The target was a DinB family protein from Chloroflexota.

Target sequence: MNSKSKRSKRQNIVLPGLSDVPEIGRWLWALQDTRERTFEELEGLSDEVLNWQPSPKESSIGALLYHIAYIEADWLFIEVLERPIPQEVEAQFGQGVRDDNGQLVQVGEQSLQANLNRLSQIRERLITVFQEMSLEEFRRPRSFEYYDVTPEWVLHHLMQHEAEHRSQIGAMRAKAGTETSRF

Starting binder sequence: MKRKMTKEDIKKRVRRNGSVNAEELYEDLFGEELEADSKQEYIDAIFARIDAMTEEELDELMLEAGLAIFR

In silico complex, binder last:
Amino acid sequence: MNSKSKRSKRQNIVLPGLSDVPEIGRWLWALQDTRERTFEELEGLSDEVLNWQPSPKESSIGALLYHIAYIEADWLFIEVLERPIPQEVEAQFGQGVRDDNGQLVQVGEQSLQANLNRLSQIRERLITVFQEMSLEEFRRPRSFEYYDVTPEWVLHHLMQHEAEHRSQIGAMRAKAGTETSRF
Amino acid sequence: MKRKMTKEDIKKRVRRNGSVNAEELYEDLFGEELEADSKQEYIDAIFARIDAMTEEELDELMLEAGLAIFR
Repeated sequence: MNSKSKRSKRQNIVLPGLSDVPEIGRWLWALQDTRERTFEELEGLSDEVLNWQPSPKESSIGALLYHIAYIEADWLFIEVLERPIPQEVEAQFGQGVRDDNGQLVQVGEQSLQANLNRLSQIRERLITVFQEMSLEEFRRPRSFEYYDVTPEWVLHHLMQHEAEHRSQIGAMRAKAGTETSRF
Repeated sequence: MKRKMTKEDIKKRVRRNGSVNAEELYEDLFGEELEADSKQEYIDAIFARIDAMTEEELDELMLEAGLAIFR
């Protein structure tokens, strides 16, 4: 089905100034544009479809949103900042609840708004970190045993990661529309 | 500064990716298909193989397929 668009709304084809460092600002814009498209994909999504699991092997849309937020926090703190994820940030992913492998898990069903709030809170932290970063730090490799990574690459990766999962979310939403009784 | 990854560090990344892509992650890491009934069964199988590896085997895995778990 054709997506709804307003004819008077124009896409921004000029990169807005999101950082005093132009190289950083371009990637922050790419992440912002990707996140806006993610929110558009979620528009009107019911909590029932949000939590629908197509099979025991597959994730729900809610689990994918949780995962997008968690991956963003992980790359920001572990790789970019070279620190563990702070406890107050981890709390946003389910206080005191871990699976048998120690992984924080989402407990019970959560609303779409709760998922969007989590995404936005992690993103606000990421934007603050990068807006305060020099170009030198943006391009300084952080070294790990099996790879080196720059913060610049991390923004590229996070944009691609979210876009891939947004496509997956769209496909799942379309599938749920043909299979649930709640139309 | 280089950071040494332990089996526990690798398992953390497996948990993150395996929460949404566990079957594909297993195949990407080991080049083998596994038939299982749930995401958790795939994650358990991945952890069991990692736990059984020597340091040399783990290094080889990480050099050949480690990107699969860092995404």

Nothing was measured at the bench: every structure and every effect on binding below is a model's prediction.

## Design 1: V20A

The binder's Val20, in helix 1, rested against the target's Leu64 and His67. Checked in silico, V20A looked like a wash, and the starting design remained the running best. Alanine lost Leu64 but kept His67 and made a backbone hydrogen bond to the target's Ser59, which may have offset the smaller side chain.

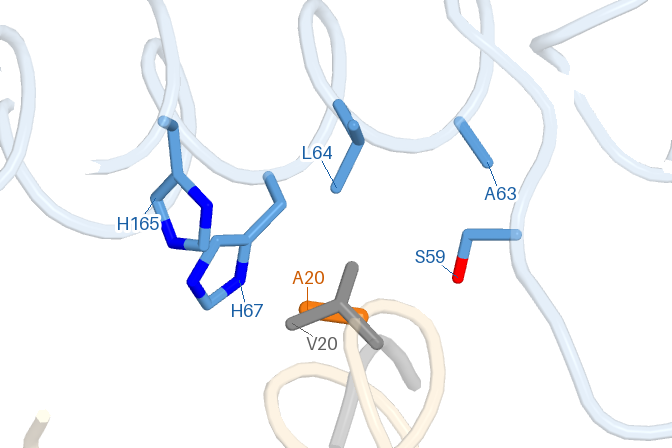
V20A near the target's Ser59, Leu64 and His67, with the old side chain gray, the new one orange and target residues blue. Here and below, any dashes link polar atoms that lie close in one sampled model; the text follows the consensus of the predictions, so the two can differ.

## Design 2: K4H, R13E, E35L, S38M

The binder's Lys4 formed a salt bridge with the target's Glu145. Its Arg13 paired with Asp74 and Glu79 and hydrogen-bonded to Tyr147, while its Glu35 and Ser38 only grazed the target around Lys57. With these edits, predicted engagement was severely impaired, and no reliable binding arrangement emerged. Putting glutamate beside acidic target residues was a plausible cause, though the other edits could have contributed.

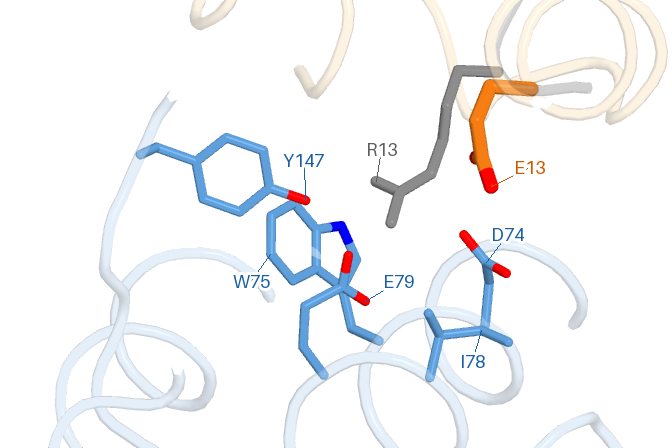
R13E laid onto the earlier design's pose, near the target's Asp74, Glu79 and Tyr147.

## Design 3: M5V, V20S

The binder's Met5, in the opening loop, leaned on the target's Tyr146 and hydrogen-bonded through its backbone to Glu145. Its Val20 still touched Leu64 and His67. These edits undermined the modelled interaction and left the binder's placement uncertain. Both removed nonpolar surface, so either may have been responsible.

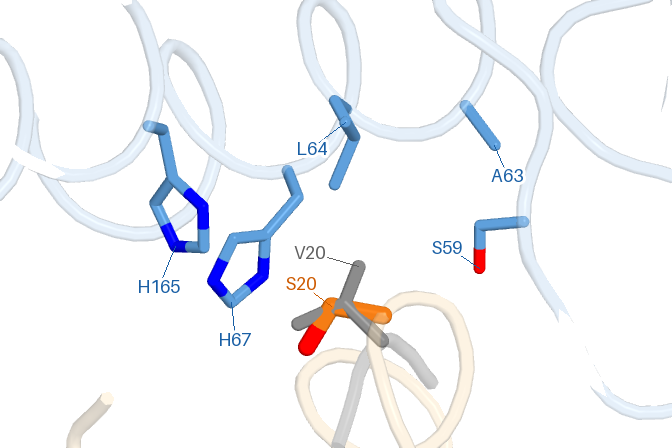
V20S near the target's Leu64 and His67.

## Design 4: R16L, S19I

In helix 1, the binder's Arg16 lay against the target's Ile71 and formed a salt bridge with Asp74. Its Ser19 offered only a backbone hydrogen bond to Ser59. Relative to the running best, the pair strengthened the predicted association and was carried forward. Leu16 met the target's Tyr70 and Val105, while Ile19 kept the backbone bond and reached Ala63, Tyr66, Val105 and Val107. Together, the new nonpolar contacts probably outweighed the lost salt bridge.

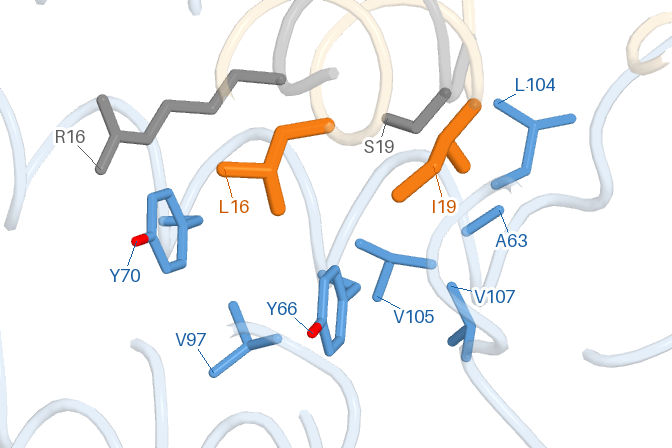
R16L and S19I among the target's Ala63, Tyr66, Tyr70, Val105 and Val107.

## Design 5: E8D, R13L, I19P, R71Q

The binder's Glu8 sat near the target's like-charged Asp100, and its Arg13 paired with Asp74. Its Ile19 covered the patch around Tyr66, and its Arg71 made a backbone hydrogen bond to His161. In silico, this set looked like a major downgrade, with no dependable fit to the target. Proline can disrupt a helix and leucine cannot form a salt bridge, so there was more than one suspect.

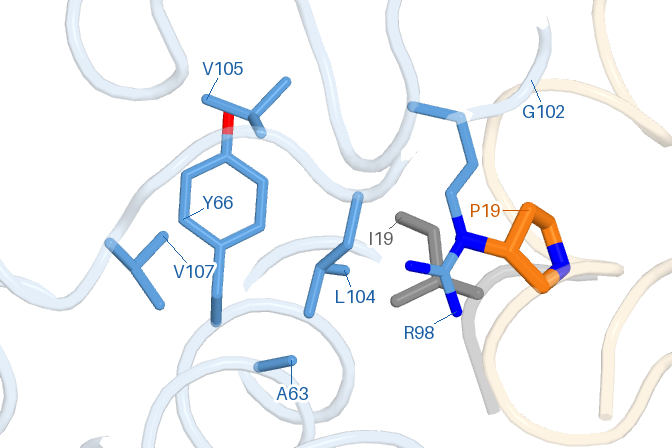
I19P near the target's Ala63, Tyr66, Val105 and Val107.

## Design 6: R13Q, R15K, L16F, E23D

The binder's Arg13 and Glu23 paired with the target's Asp74 and Lys57, respectively. Its Arg15 hydrogen-bonded to the target backbone at Gly96, Asp99 and Gln103, and its Leu16 touched Tyr70 and Val105. Taking on these edits was predicted to impair engagement sharply, and the model could not settle the binder in place. Losing the charge of Arg13 was again a possible cause, but so was the changed size and shape of the other side chains.

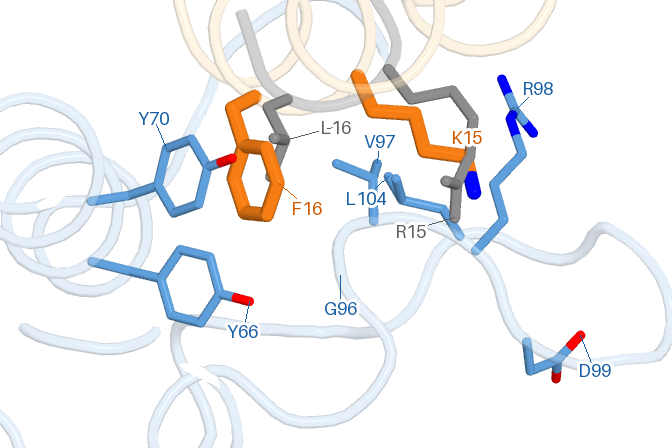
R15K and L16F near the target's Tyr70, Gly96 and Asp99.

## Design 7: M5F

The binder's Met5 touched the target's Tyr146 and held Glu145 through a backbone hydrogen bond. M5F reinforced the computed interaction, giving a new running best. Phenylalanine kept that bond and nestled against the target's Phe144, Tyr146 and Tyr147, while the binder's Arg3 gained a backbone bond to Ser143. The broad ring likely suited this aromatic cluster and steadied the binder's opening loop.

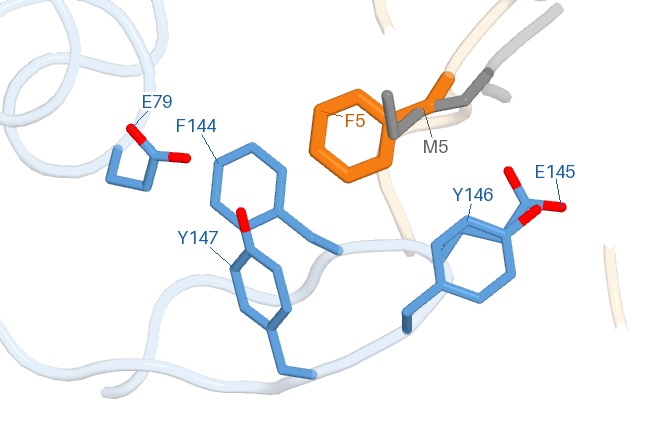
M5F beside the target's Phe144, Tyr146 and Tyr147.

## Design 8: L16R

The binder's Leu16 now lay against the target's Tyr70 and Ile71, with a backbone hydrogen bond to His67. Restoring arginine weakened the predicted association relative to the running best, so leucine stayed. Arg16 formed salt bridges with the target's Asp74 and Glu90 and hydrogen-bonded to Tyr70, but lost Ile71. The binder's Lys12 also left Tyr70. The contacts did not clearly explain the decline, but extra salt bridges were evidently no guarantee of a gain.

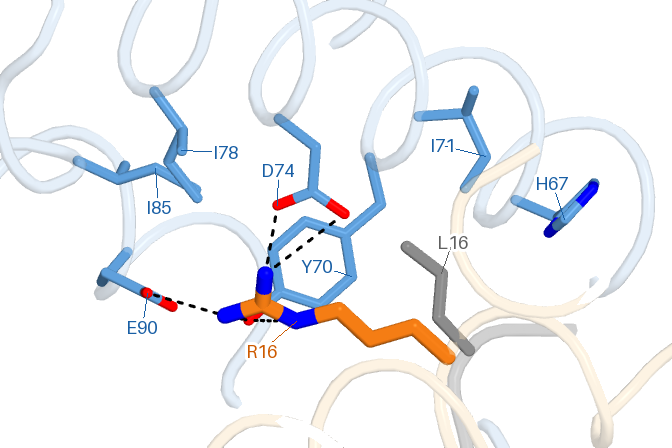
L16R among the target's Tyr70, Ile71, Asp74 and Glu90.

## Design 9: A22G, K39L

The binder's Ala22, in helix 2, had no lasting contact with the target. Its Lys39, in helix 3, lay along the target's Lys57 and Glu58 and shared a backbone hydrogen bond with Pro56. Checked in silico, the pair looked like an upgrade and became the running best. Leu39 kept the same partners, Gly22 stayed clear of the target, and the binder's Ser38 gained contact with Pro56. Removing a positive charge beside the target's Lys57 may have helped, though neither edit was tried alone.

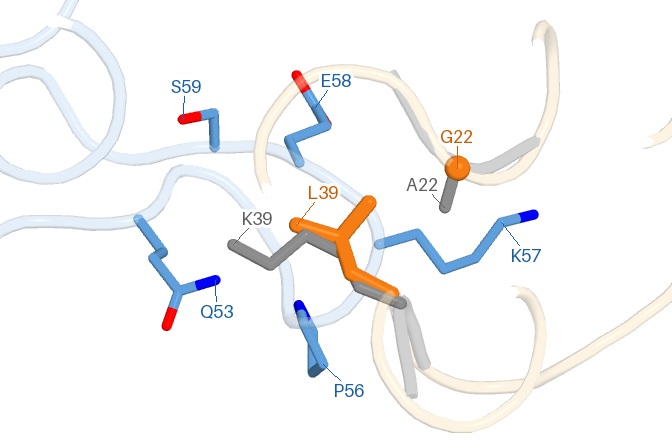
K39L and A22G, with the target's Pro56, Lys57 and Glu58.

## Design 10: V14I, L16R, F47H, R71Q

The binder's Val14 and Phe47 had no consistent target partners, and its Leu16 touched Tyr70 and Ile71. Its terminal Arg71 paired with the target's Glu164 and made backbone hydrogen bonds to Trp75 and His157. With these edits, engagement was expected to be enhanced, and all were carried forward.

Gln71 hydrogen-bonded to the target's His67 and His161, plausibly a good match between a neutral amide and histidine rings. The binder's Arg13 also settled against Asp74 and Ile78, while Ile14 and His47 stayed off the interface. Arg16 made the same contacts as in design 8, where it had hurt, so the gain probably came from the other edits or from the combination.

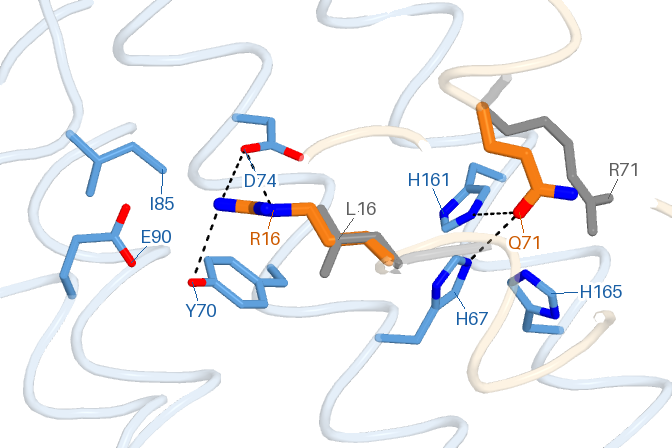
L16R and R71Q near the target's His67, Tyr70, Asp74, Glu90 and His161.

## Design 11: K2L, L67R

The binder's Lys2 touched the target's Ser143 and Phe144, and its Leu67, in helix 4, sat against Trp75 and Tyr147. These edits badly undermined the predicted interaction. Leu2 kept its neighbors and added the target's Glu145, but Arg67 held no stable contact. Replacing a hydrophobic side chain with a charged one beside those rings seemed the likelier problem.

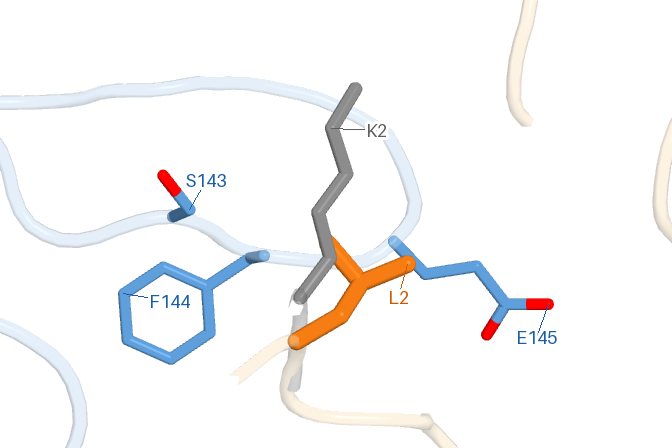
K2L beside the target's Ser143, Phe144 and Glu145.

## Design 12: N17H, L63A

The binder's Asn17 only brushed the target's His67, while its Leu63, in helix 4, rested on Tyr146. Relative to the running best, the pair weakened the modelled association. His17 remained a marginal contact, Ala63 hardly reached Tyr146, and the binder's Asp59 stopped packing against that ring. Reduced cover for the tyrosine was the more likely cause.

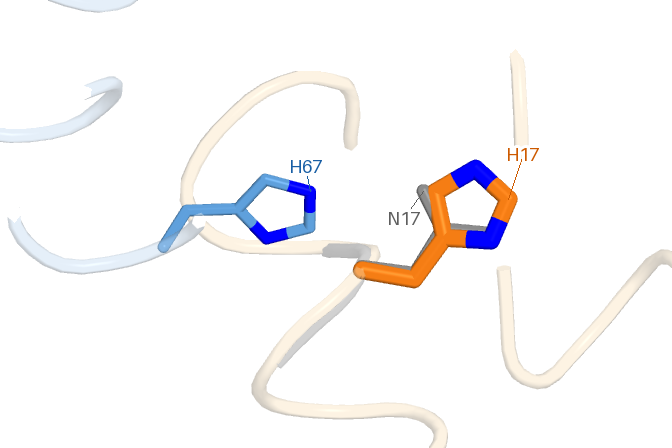
N17H near the target's His67.

## Design 13: L67Q

The binder's Leu67 was tucked against the target's Trp75 and Tyr147. Checked in silico, L67Q alone looked like a steep downgrade. Glutamine held neither ring, and the binder also lost packing against the target's Ala63, Ile78 and Tyr146. Along with L67R, this suggested that a hydrophobic side chain here helped seat the wider interface.

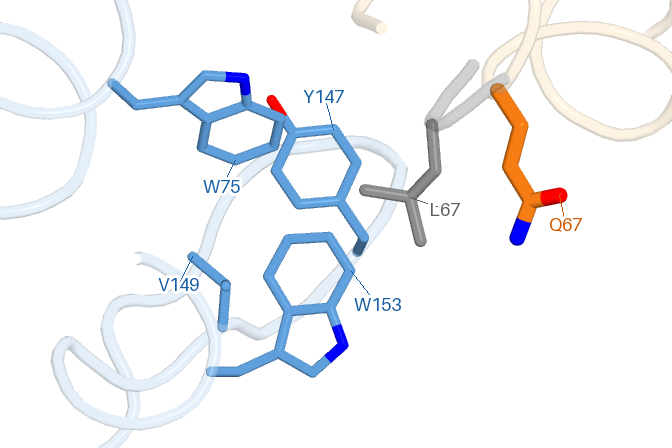
L67Q near the target's Trp75 and Tyr147.

## Design 14: F5Y, I43E, D59N, L63D

The binder's Phe5 touched the target's Phe144, Tyr146 and Tyr147, while its Ile43 had no regular partner. Its Asp59 and Leu63 both met Tyr146, with Asp59 also near the like-charged Glu145. With these edits, predicted engagement was greatly impaired. Tyr5 gained hydrogen bonds to the target's Glu79 and Tyr147 but stopped packing against Tyr147, and Glu43 paired with Arg98. Asn59 kept only its hydrogen bond to Tyr146, which Asp63 scarcely reached. The polar gains probably could not repay the lost packing.

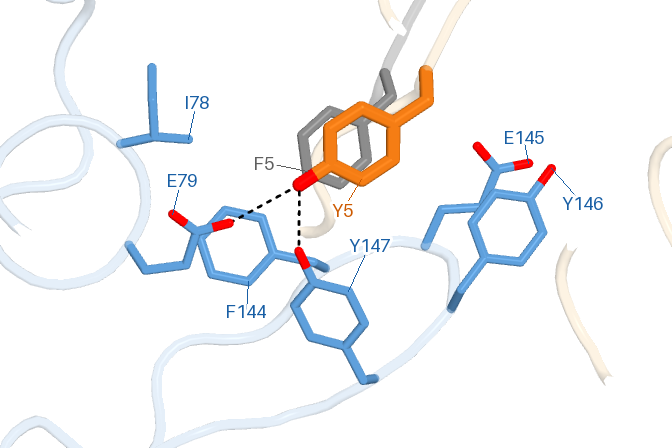
F5Y among the target's Glu79, Phe144, Tyr146 and Tyr147.

## Design 15: R3E, L63I

The binder's Arg3 lay against the target's Glu82 and Phe144, hydrogen-bonding to the backbone of Glu82, Ser143 and Glu145. Its Leu63 rested on Tyr146. These edits strongly undermined the computed interaction. Glu3 kept the bonds to Ser143 and Glu145 but brought a negative charge close to Glu82, while Ile63 made only glancing contact with Tyr146. Repulsion and a poorer fit may both have contributed.

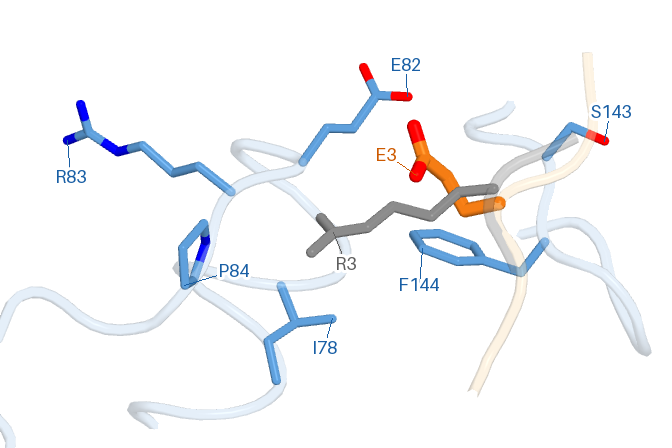
R3E near the target's Glu82, Ser143 and Phe144.

## What this target wants

Design 10 was the best overall, with a confidently modelled interface and far better predicted binding than the start. It carried M5F, V14I, S19I, A22G, K39L, F47H and R71Q, with position 16 back at arginine.

Final binder sequence: MKRKFTKEDIKKRIRRNGIVNGEELYEDLFGEELEADSLQEYIDAIHARIDAMTEEELDELMLEAGLAIFQ

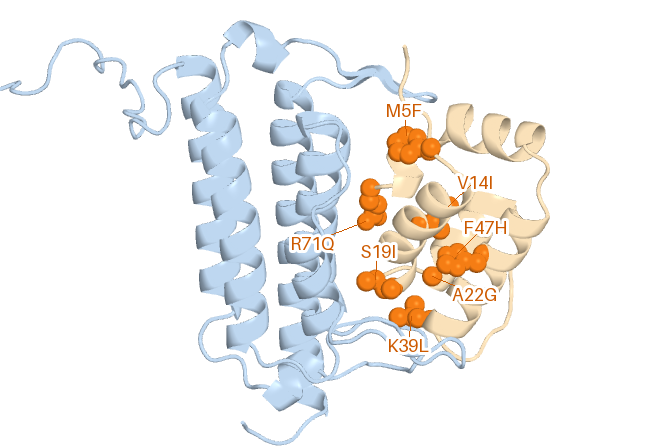
The final complex, with the target pale blue, the binder pale orange and side chains that differ from the start as orange spheres.

The predictions favored hydrophobic cover for the target's aromatic residues. Single edits gave the clearest support to binder Phe5 against Phe144, Tyr146 and Tyr147, and to binder Leu67 against Trp75 and Tyr147. Combined edits pointed to Leu63 on the target's Tyr146 and Ile19 on its Tyr66.

With less certainty, they favored binder Arg13 facing Asp74 and Glu79, Arg3 beside Glu82, Leu39 along Lys57, and Gln71 at His67 and His161. Binder position 20 tolerated alanine, and the value of arginine at 16 remained unsettled.

The predictions argued against polar or charged side chains at binder position 67 and, more tentatively, against replacing Leu63, removing the positive charge at 3 or 13, or putting proline at 19.